Nanobody design against an HNH endonuclease

The target was an HNH endonuclease, a type of nucleic acid-cutting enzyme, possibly represented here by a single domain. Its site was mostly helical, mixing charged and nonpolar side chains, with a loop alongside.

Target sequence: MDKPHNGGKWTPARFHSFIKSALRRASMRWPPKHEVKKAARVERGKYLCNGCGEIVPASIKKDGKRKSNVHVDHVVPVIDPAKGFVSWDDTIERMFCEAGDLQVLCTACHAEVTAEERLIAKERKQLEKNNNDRSL

Starting nanobody: QVQLVESGGGLVRPGGSLRLSCAASGSDIRHYLLGWYRQAPGKQRELVARIRARGRTRYADSVKGRFTISRDNAKNAVYLQMNSLKPEDTAVYYCNAAPITSLDEEYWGQGTQVTVSS

A model of the two together, with the target as the first chain:
């Protein structure tokens, strides 16, 4: 296994994951995310969900604990599930997009969007596997 | 856990219409992303339409404006209304159910043939 990073200790995949995690942490402080969440607030403790169009509570009780029911989501996924990772420039542009490309979703709608993205990525990986097998 | 049975396929002339039905049993479809896929001979299976449990829909570009996916939770069924059919739409059409919480357990029907020919 090739380990070109960190003095021969890290694979390219580990290095990629390390950098991506740092970018994701920075994106949590991205001001347009705060703007979009603030704009979705209808009143104290209530937000408009752009997924279902309903006014939802800011938190819900799940497994005996209160958890957020308001998620700021990228309308265009940070990693295009149909293409996978393309480049750092593409990832940064998508991750730090403007408010018009962000949406507020309740937990139920966020779960459905996430599940759909996983289906698209699964189909892409299967197509890539089929093409590689034919090349061999 | 869920079993899917498609119906409504057949032979139709270009410009015609068909309505596909998918009856689900063994589980409540409200817990699933539901979709229609198609596979023409010698081609890979492709998404035609998907509907979320909360009703939002998504379509392949090639069928937008011509096809409509819908669901009936009370009848535990999903439908595909196909209008303005073209020879390119000829394929076996499959109903698909994927759990919202996990994708390892996708379920497929056995398919129904749609043939658009003059």
């Amino acid at each position: 296994m090739d380990k070109p990073h960190n003095g021969g200790k890290w694979t390219p995949a580990r290095f990629h994951s390390f950098i991506k995690s740092a970018l994701r942490r920075a994106s949590m402080r991205w001001p347009p995310k705060h703007e979009v969440k603030k704009a979705a607030r209808v009143e104290r403790g209530k937000y408009l969900c752009n997924g279902c169009g309903e006014i939802v509570p800011a938190s819900i009780k799940k497994d005996g604990k209160r958890k957020s029911n308001v998620h700021v989501d990228h309308v265009v996924p940070v990693i295009d599930p149909a293409k996978g990772f393309v480049s750092w420039d593409d990832t940064i542009e998508r991750m730090f997009c403007e408010a018009g490309d962000l949406q507020v979703l309740c937990t139920a709608c966020h779960a459905e969007v996430t599940a759909e993205e996983r289906l698209i990525a699964k189909e892409r990986k299967q197509l890539e596997k089929n093409n590689n097998d034919r090349s061999l | 856990q869920v079993q899917l049975v498609e119906s409504g396929g057949g032979l139709v002339r270009p410009g015609g219409s068909l309505r596909l039905s998918c009856a689900a049993s063994g589980s409540d479809i409200r817990h699933y992303l539901l979709g229609w896929y198609r596979q023409a001979p010698g081609k890979q299976r492709e998404l035609v339409a998907r509907i979320r449990a909360r009703g939002r829909t998504r379509y392949a570009d090639s069928v937008k404006g011509r096809f409509t996916i819908s669901r009936d939770n009370a009848k535990n069924a999903v439908y595909l209304q196909m209008n303005s059919l073209k020879p390119e739409d000829t394929a076996v059409y499959y109903c698909n159910a994927a759990p919202i919480t996990s994708l390892d357990e996708e379920y497929w029907g056995q398919g129904t043939q749609v043939t658009v020919s003059s």

All structures were predicted, and every reported effect rests on a computed score for the interface rather than a measurement. Numbering is sequential along each chain, not by an antibody scheme. Mutations were always in the nanobody, and each variant was compared with its parent, the best design up to then.

The first variant combined A53P and E106D. Ala53 in CDR2 had hydrogen-bonded through its backbone to target Glu112, while Glu106 in CDR3 touched target Leu119 and formed a salt bridge with Lys122. Predicted affinity was lower, and no reliable pose emerged. The shorter aspartate may have reached Lys122 poorly.

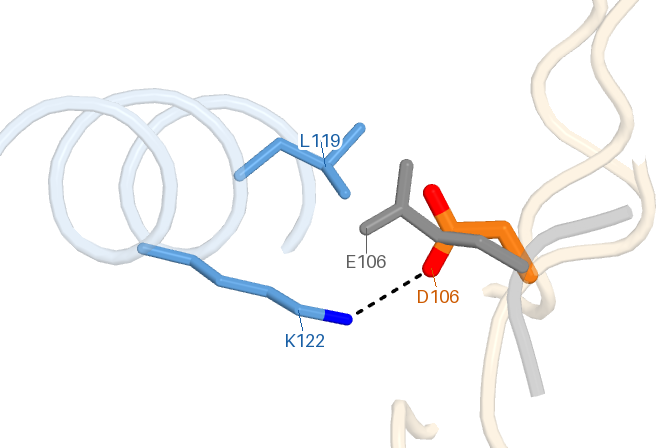
E106D beside target Leu119 and Lys122, with the old side chain gray, the new one orange and target residues blue. Only one of the repeated predictions is pictured each time, with dashes for its possible hydrogen bonds; a bond that most other predictions lack is treated as absent in the text.

L33V and R58Y changed CDR1's Leu33, which lay against target Ala115, Glu116 and Leu119, and CDR2's Arg58, which grazed Glu116 and Ile120. The variant scored far below the parent and could not be placed reliably. Valine may have been too short to cover the helix.

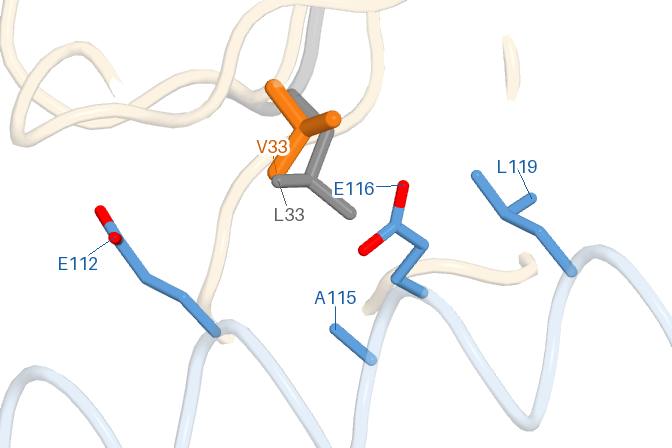
L33V overlaid on the parent's pose, near target Glu112, Ala115, Glu116 and Leu119.

R52N and A53Y altered neighbors in CDR2. Arg52 had rested on target Glu112 and Val113 and paired with Glu116, while Ala53 bonded to Glu112. The predicted effect was strongly negative. The binding mode was uncertain, but lost coverage at 52 or crowding at 53 could have contributed.

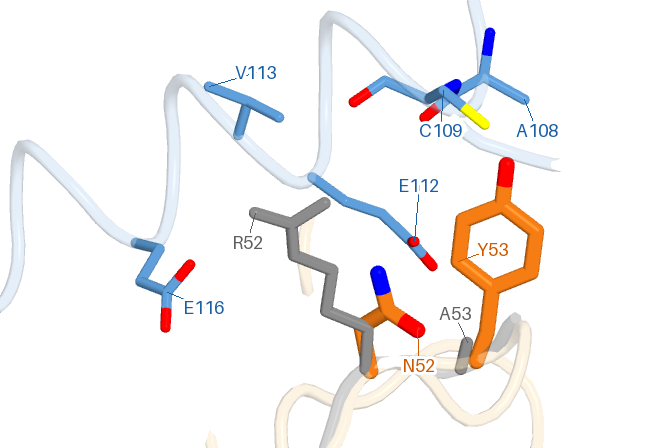
R52N and A53Y overlaid on the parent's pose, near target Glu112, Val113 and Glu116.

R52Y, L103D and E106D changed both salt-bridging residues just described and CDR3's Leu103, which packed against target Arg118 and Leu119. The combination was inferior by the score, with no dependable pose. Aspartate would plausibly be a poor partner for nonpolar Leu119.

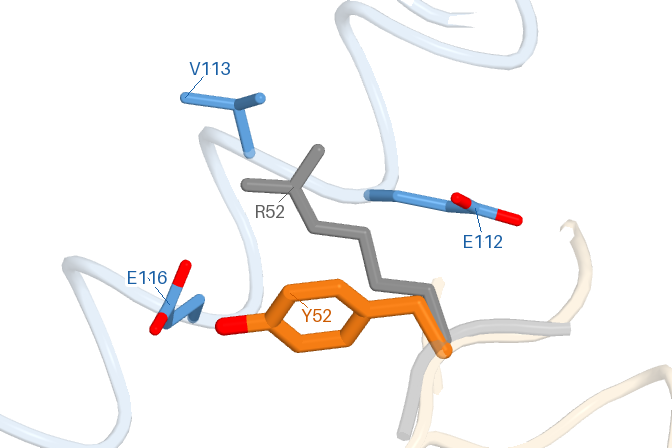
R52Y beside target Glu112, Val113 and Glu116.

A53P was next combined with R56E and T101N. Besides Ala53's bond to target Glu112, this involved Arg56 in CDR2, which hydrogen-bonded to the backbone of target Asn50 and Gly51, and Thr101 in CDR3, which had no steady contact. Predicted affinity was much lower and the pose unresolved. Glutamate may have been repelled by this acidic face.

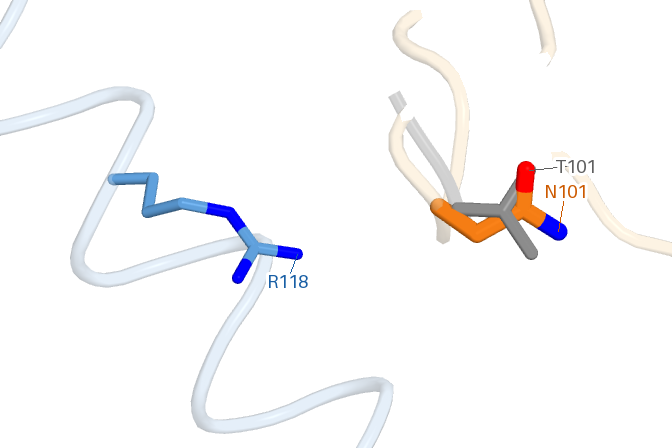
T101N overlaid on the parent's pose, near target Arg118.

R56N and E106Q neutralized the arginine at the target's Gly51 loop and the glutamate paired with target Lys122. They were predicted to be very harmful, and no convincing complex formed. Small or uncharged amides may have replaced those interactions poorly.

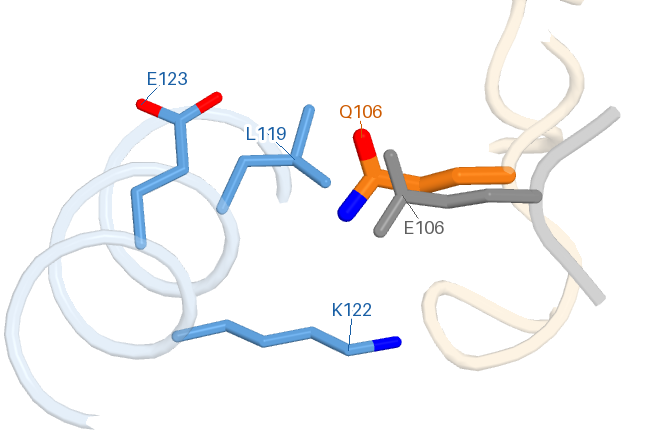
E106Q beside target Leu119, Lys122 and Glu123.

R50I, R52P and R56P removed three CDR2 arginines. Arg50 had touched target Leu119 and formed salt bridges with Glu116 and Glu123, Arg52 shared Glu116, and Arg56 held the target loop. The variant scored far below the parent, without a trustworthy pose. Beyond the lost charge pairing, the prolines may have distorted CDR2.

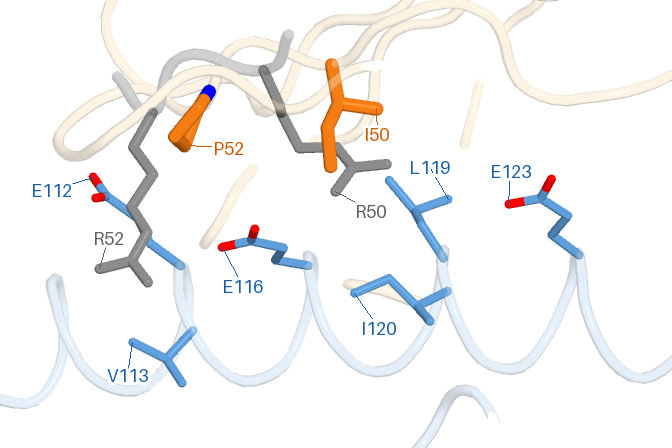
R50I and R52P near target Glu112, Glu116, Leu119 and Glu123.

R52F, A53P and A98V changed the two CDR2 residues over target Glu112, plus CDR3's Ala98, which touched target Leu119. The predicted effect was negative. With the pose uncertain, no contacts were available to explain it.

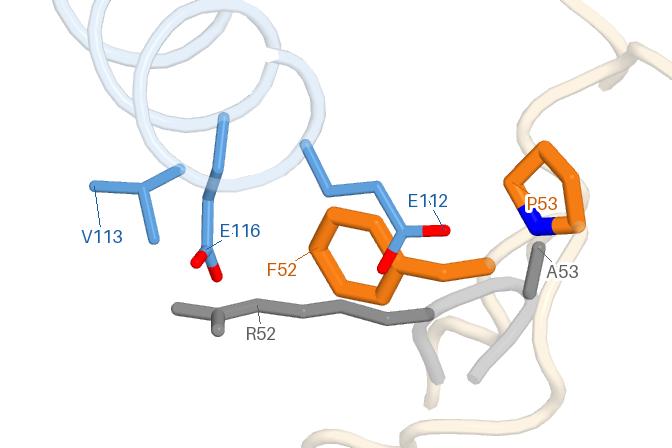
R52F and A53P beside target Glu112, Val113 and Glu116.

A53P and T101Y replaced the alanine bonded to target Glu112 and the threonine that lacked a partner. Predicted affinity was higher, and this variant became the parent. Pro53 packed against Glu112, Tyr101 reached target Ala111, and the nanobody's Ile100 gained Ala115, although its Ala98 left Leu119. Broader helix coverage may have helped. Since A53P had also appeared in three lower-scoring variants, its effect evidently could not be read apart from its companions.

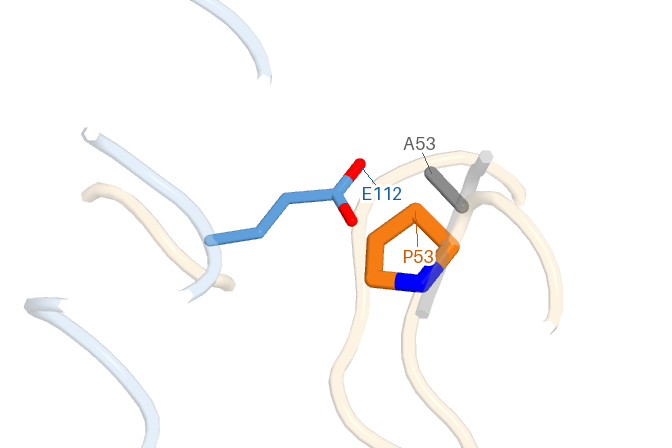
A53P beside target Glu112.

R50K, R54Q and Y101I changed Arg50, paired with target Glu116 and Glu123, CDR2's Arg54, resting on target Cys52 and Glu112, and Tyr101, on target Ala111. The set was far inferior by the score and gave no reliable pose. Lysine kept the charge at 50 but perhaps not arginine's reach and bonding geometry.

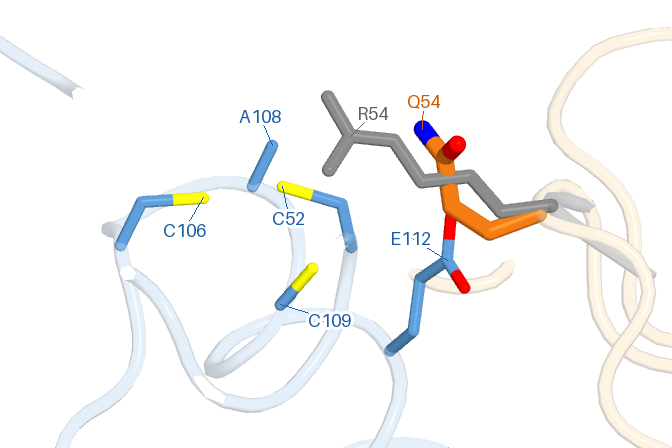
R54Q overlaid on the parent's pose, near target Cys52, Cys109 and Glu112.

H31G and R58K replaced CDR1's His31, which had no steady contact, and Arg58, now in a salt bridge with target Glu116. Predicted affinity was much lower, and the placement was doubtful. Glycine may have loosened CDR1, or lysine may have paired less well.

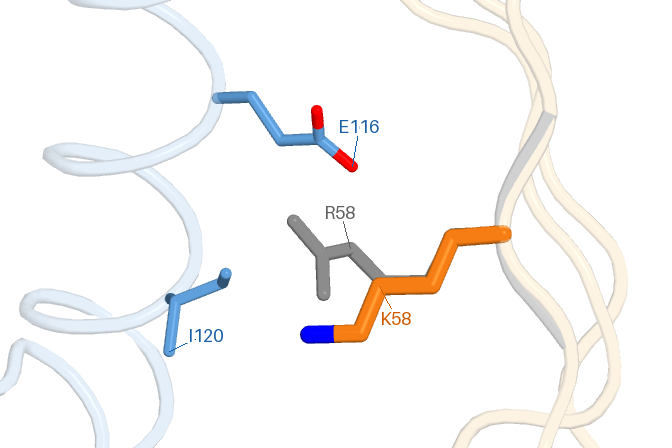
R58K overlaid on the parent's pose, near target Glu116 and Ile120.

R52F, R56M and A98V removed the Arg52 salt bridge to target Glu116 and the Arg56 hydrogen bond to target Gly51, and enlarged Ala98, now out of contact. The variant scored above the parent and replaced it. Phe52 lay against Glu112 and Glu116, Met56 spanned Gly51, Cys109 and Val113, and Val98 reached Leu119, while the nanobody's Leu33 lost Ala115 and Leu119. Nonpolar packing apparently outweighed the lost polar bonds. R52F and A98V had scored poorly together before, so Met56 or the inherited Tyr101 may have made the difference.

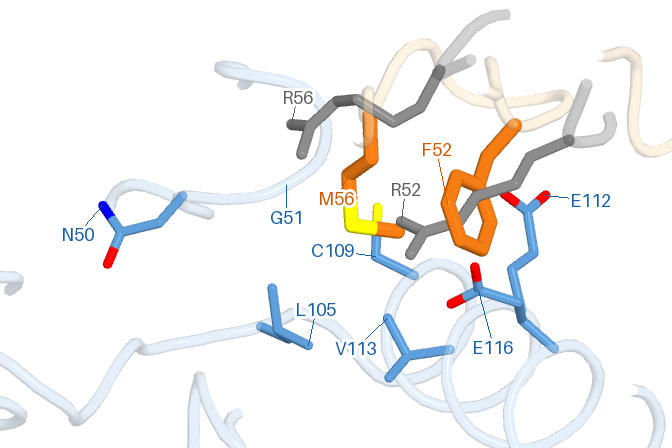
R52F and R56M near target Gly51, Cys109, Glu112, Val113 and Glu116.

D28S, L33F and I100V changed CDR1's Asp28, which had no steady contact, Leu33, on target Glu116, and CDR3's Ile100, on target Glu112 and Ala115. They were predicted to be harmless but no improvement, so the parent stayed. Phe33 covered Glu112, Ala115 and Glu116, whereas Val100 only brushed the helix and Ser28 remained free. A gain and a loss may have canceled.

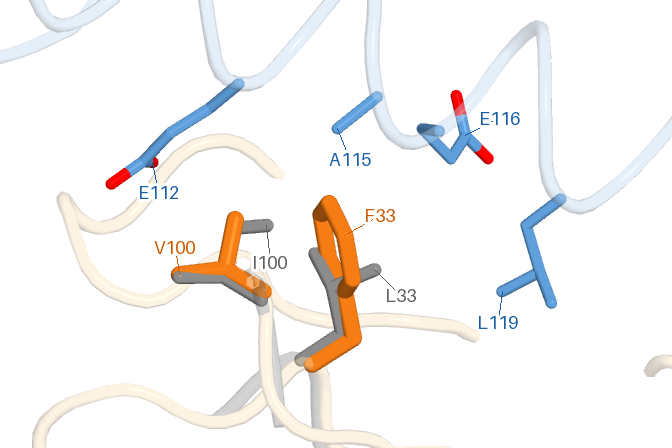
L33F and I100V near target Glu112, Ala115, Glu116 and Leu119.

F52I, R58E and D104E altered Phe52, on target Glu112 and Glu116, Arg58, paired with Glu116, and CDR3's Asp104, paired with target Lys122. The predicted effect was strongly negative, with no settled pose. Placing glutamate opposite Glu116 probably turned attraction into repulsion, though the other mutations could have contributed.

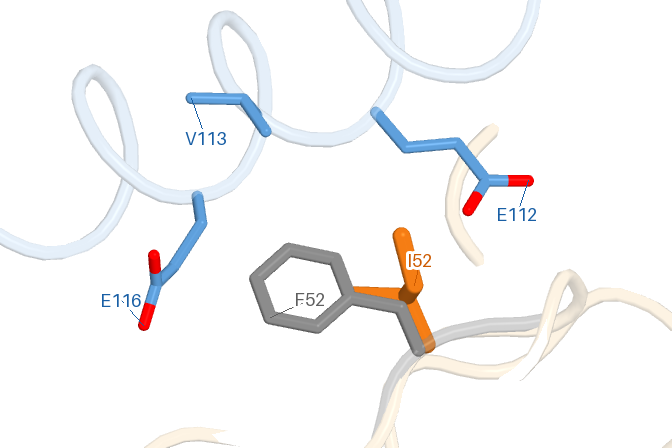
F52I overlaid on the parent's pose, near target Glu112, Val113 and Glu116.

L33F and P99N replaced the leucine on target Glu116 and a CDR3 proline with no steady contact. The pair was superior by the score and was carried forward. Phe33 packed against Ala115 and Glu116, and Phe52 gained target Val113, although Ile100 lost Ala115. The larger ring probably filled the interface better. Asn99 found no steady partner but might have altered the loop's shape.

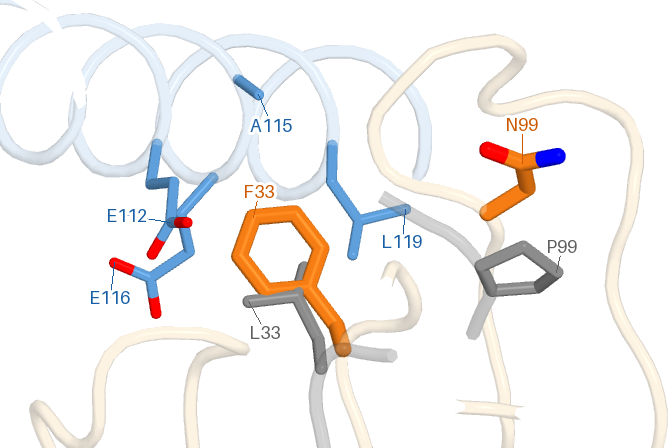
L33F and P99N near target Glu112, Ala115, Glu116 and Leu119.

R54T and M56L shortened two CDR2 side chains. Arg54 had covered target Cys52, Ala108, Cys109 and Glu112, with a backbone bond to Glu112, and Met56 touched Gly51, Cys109 and Val113. Predicted affinity was lower. Thr54 added a hydrogen bond to Glu112 but lost Cys52 and Ala108, and Leu56 kept only Gly51. Reach seemed to matter more than the extra bond.

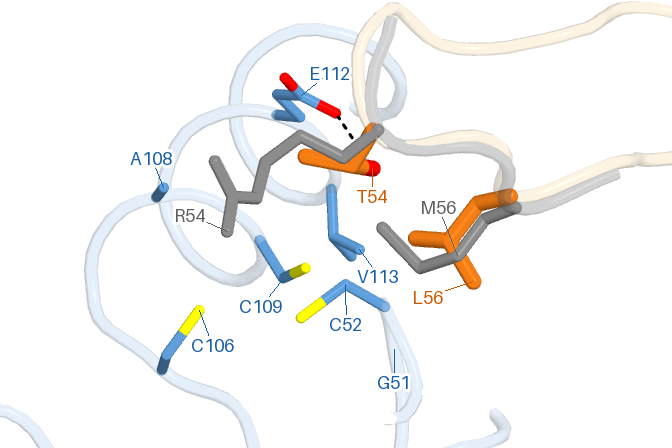
R54T and M56L near target Gly51, Cys52, Ala108, Cys109, Glu112 and Val113.

R54Y and R58S replaced the same Arg54 and the arginine that packed and paired with target Glu116. The variant scored far below the parent. Tyr54 touched target Gly51, Cys52, Cys109 and Glu112 but lost Ala108 and the backbone bond, while Ser58 offered Glu116 only a hydrogen bond. Removing two positive charges from an acidic surface was a likely cost.

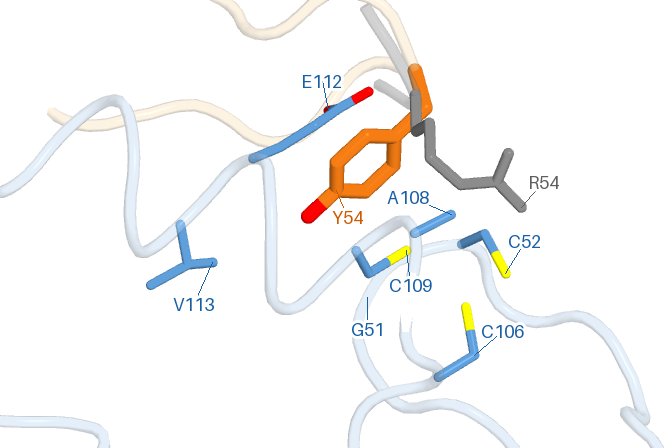
R54Y near target Gly51, Cys52, Cys109 and Glu112.

The best design overall carried L33F, R52F, A53P, R56M, A98V, P99N and T101Y. It scored far above the starting nanobody and had a confidently predicted interface.

Final nanobody: QVQLVESGGGLVRPGGSLRLSCAASGSDIRHYFLGWYRQAPGKQRELVARIFPRGMTRYADSVKGRFTISRDNAKNAVYLQMNSLKPEDTAVYYCNAVNIYSLDEEYWGQGTQVTVSS

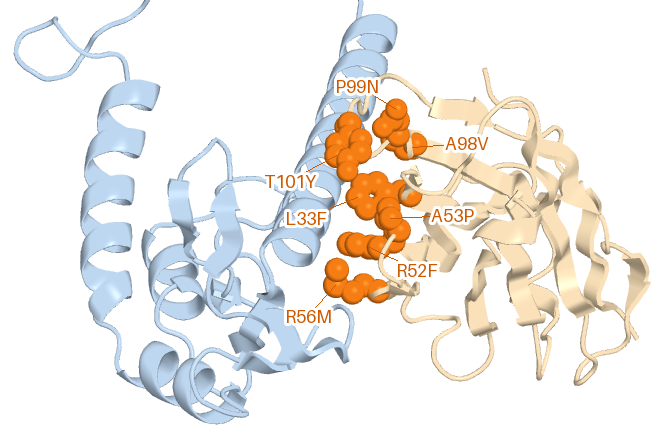
The whole final complex, with the target pale blue, the nanobody pale orange and side chains that differ from the start as orange spheres.

The predictions favored both packing and charge pairing around target Glu112 and Glu116. Nanobody Phe33, Phe52 and Pro53 covered this helix, long, flexible Met56 linked it to the target's Gly51 loop, and arginines at 50, 54 and 58 faced the glutamates. Farther along, nonpolar Val98 and Leu103 met target Leu119, acidic Asp104 paired with target Lys122, and framework Tyr37 hydrogen-bonded to target Glu123. Nanobody Glu106 ended up near the like charge of Glu123, a possible weak spot.

The predictions argued against replacing those three arginines, even with lysine, putting acids in CDR2, or shortening the side chains at 33 and 56. Because every variant combined mutations, these preferences were inferences from groups of changes.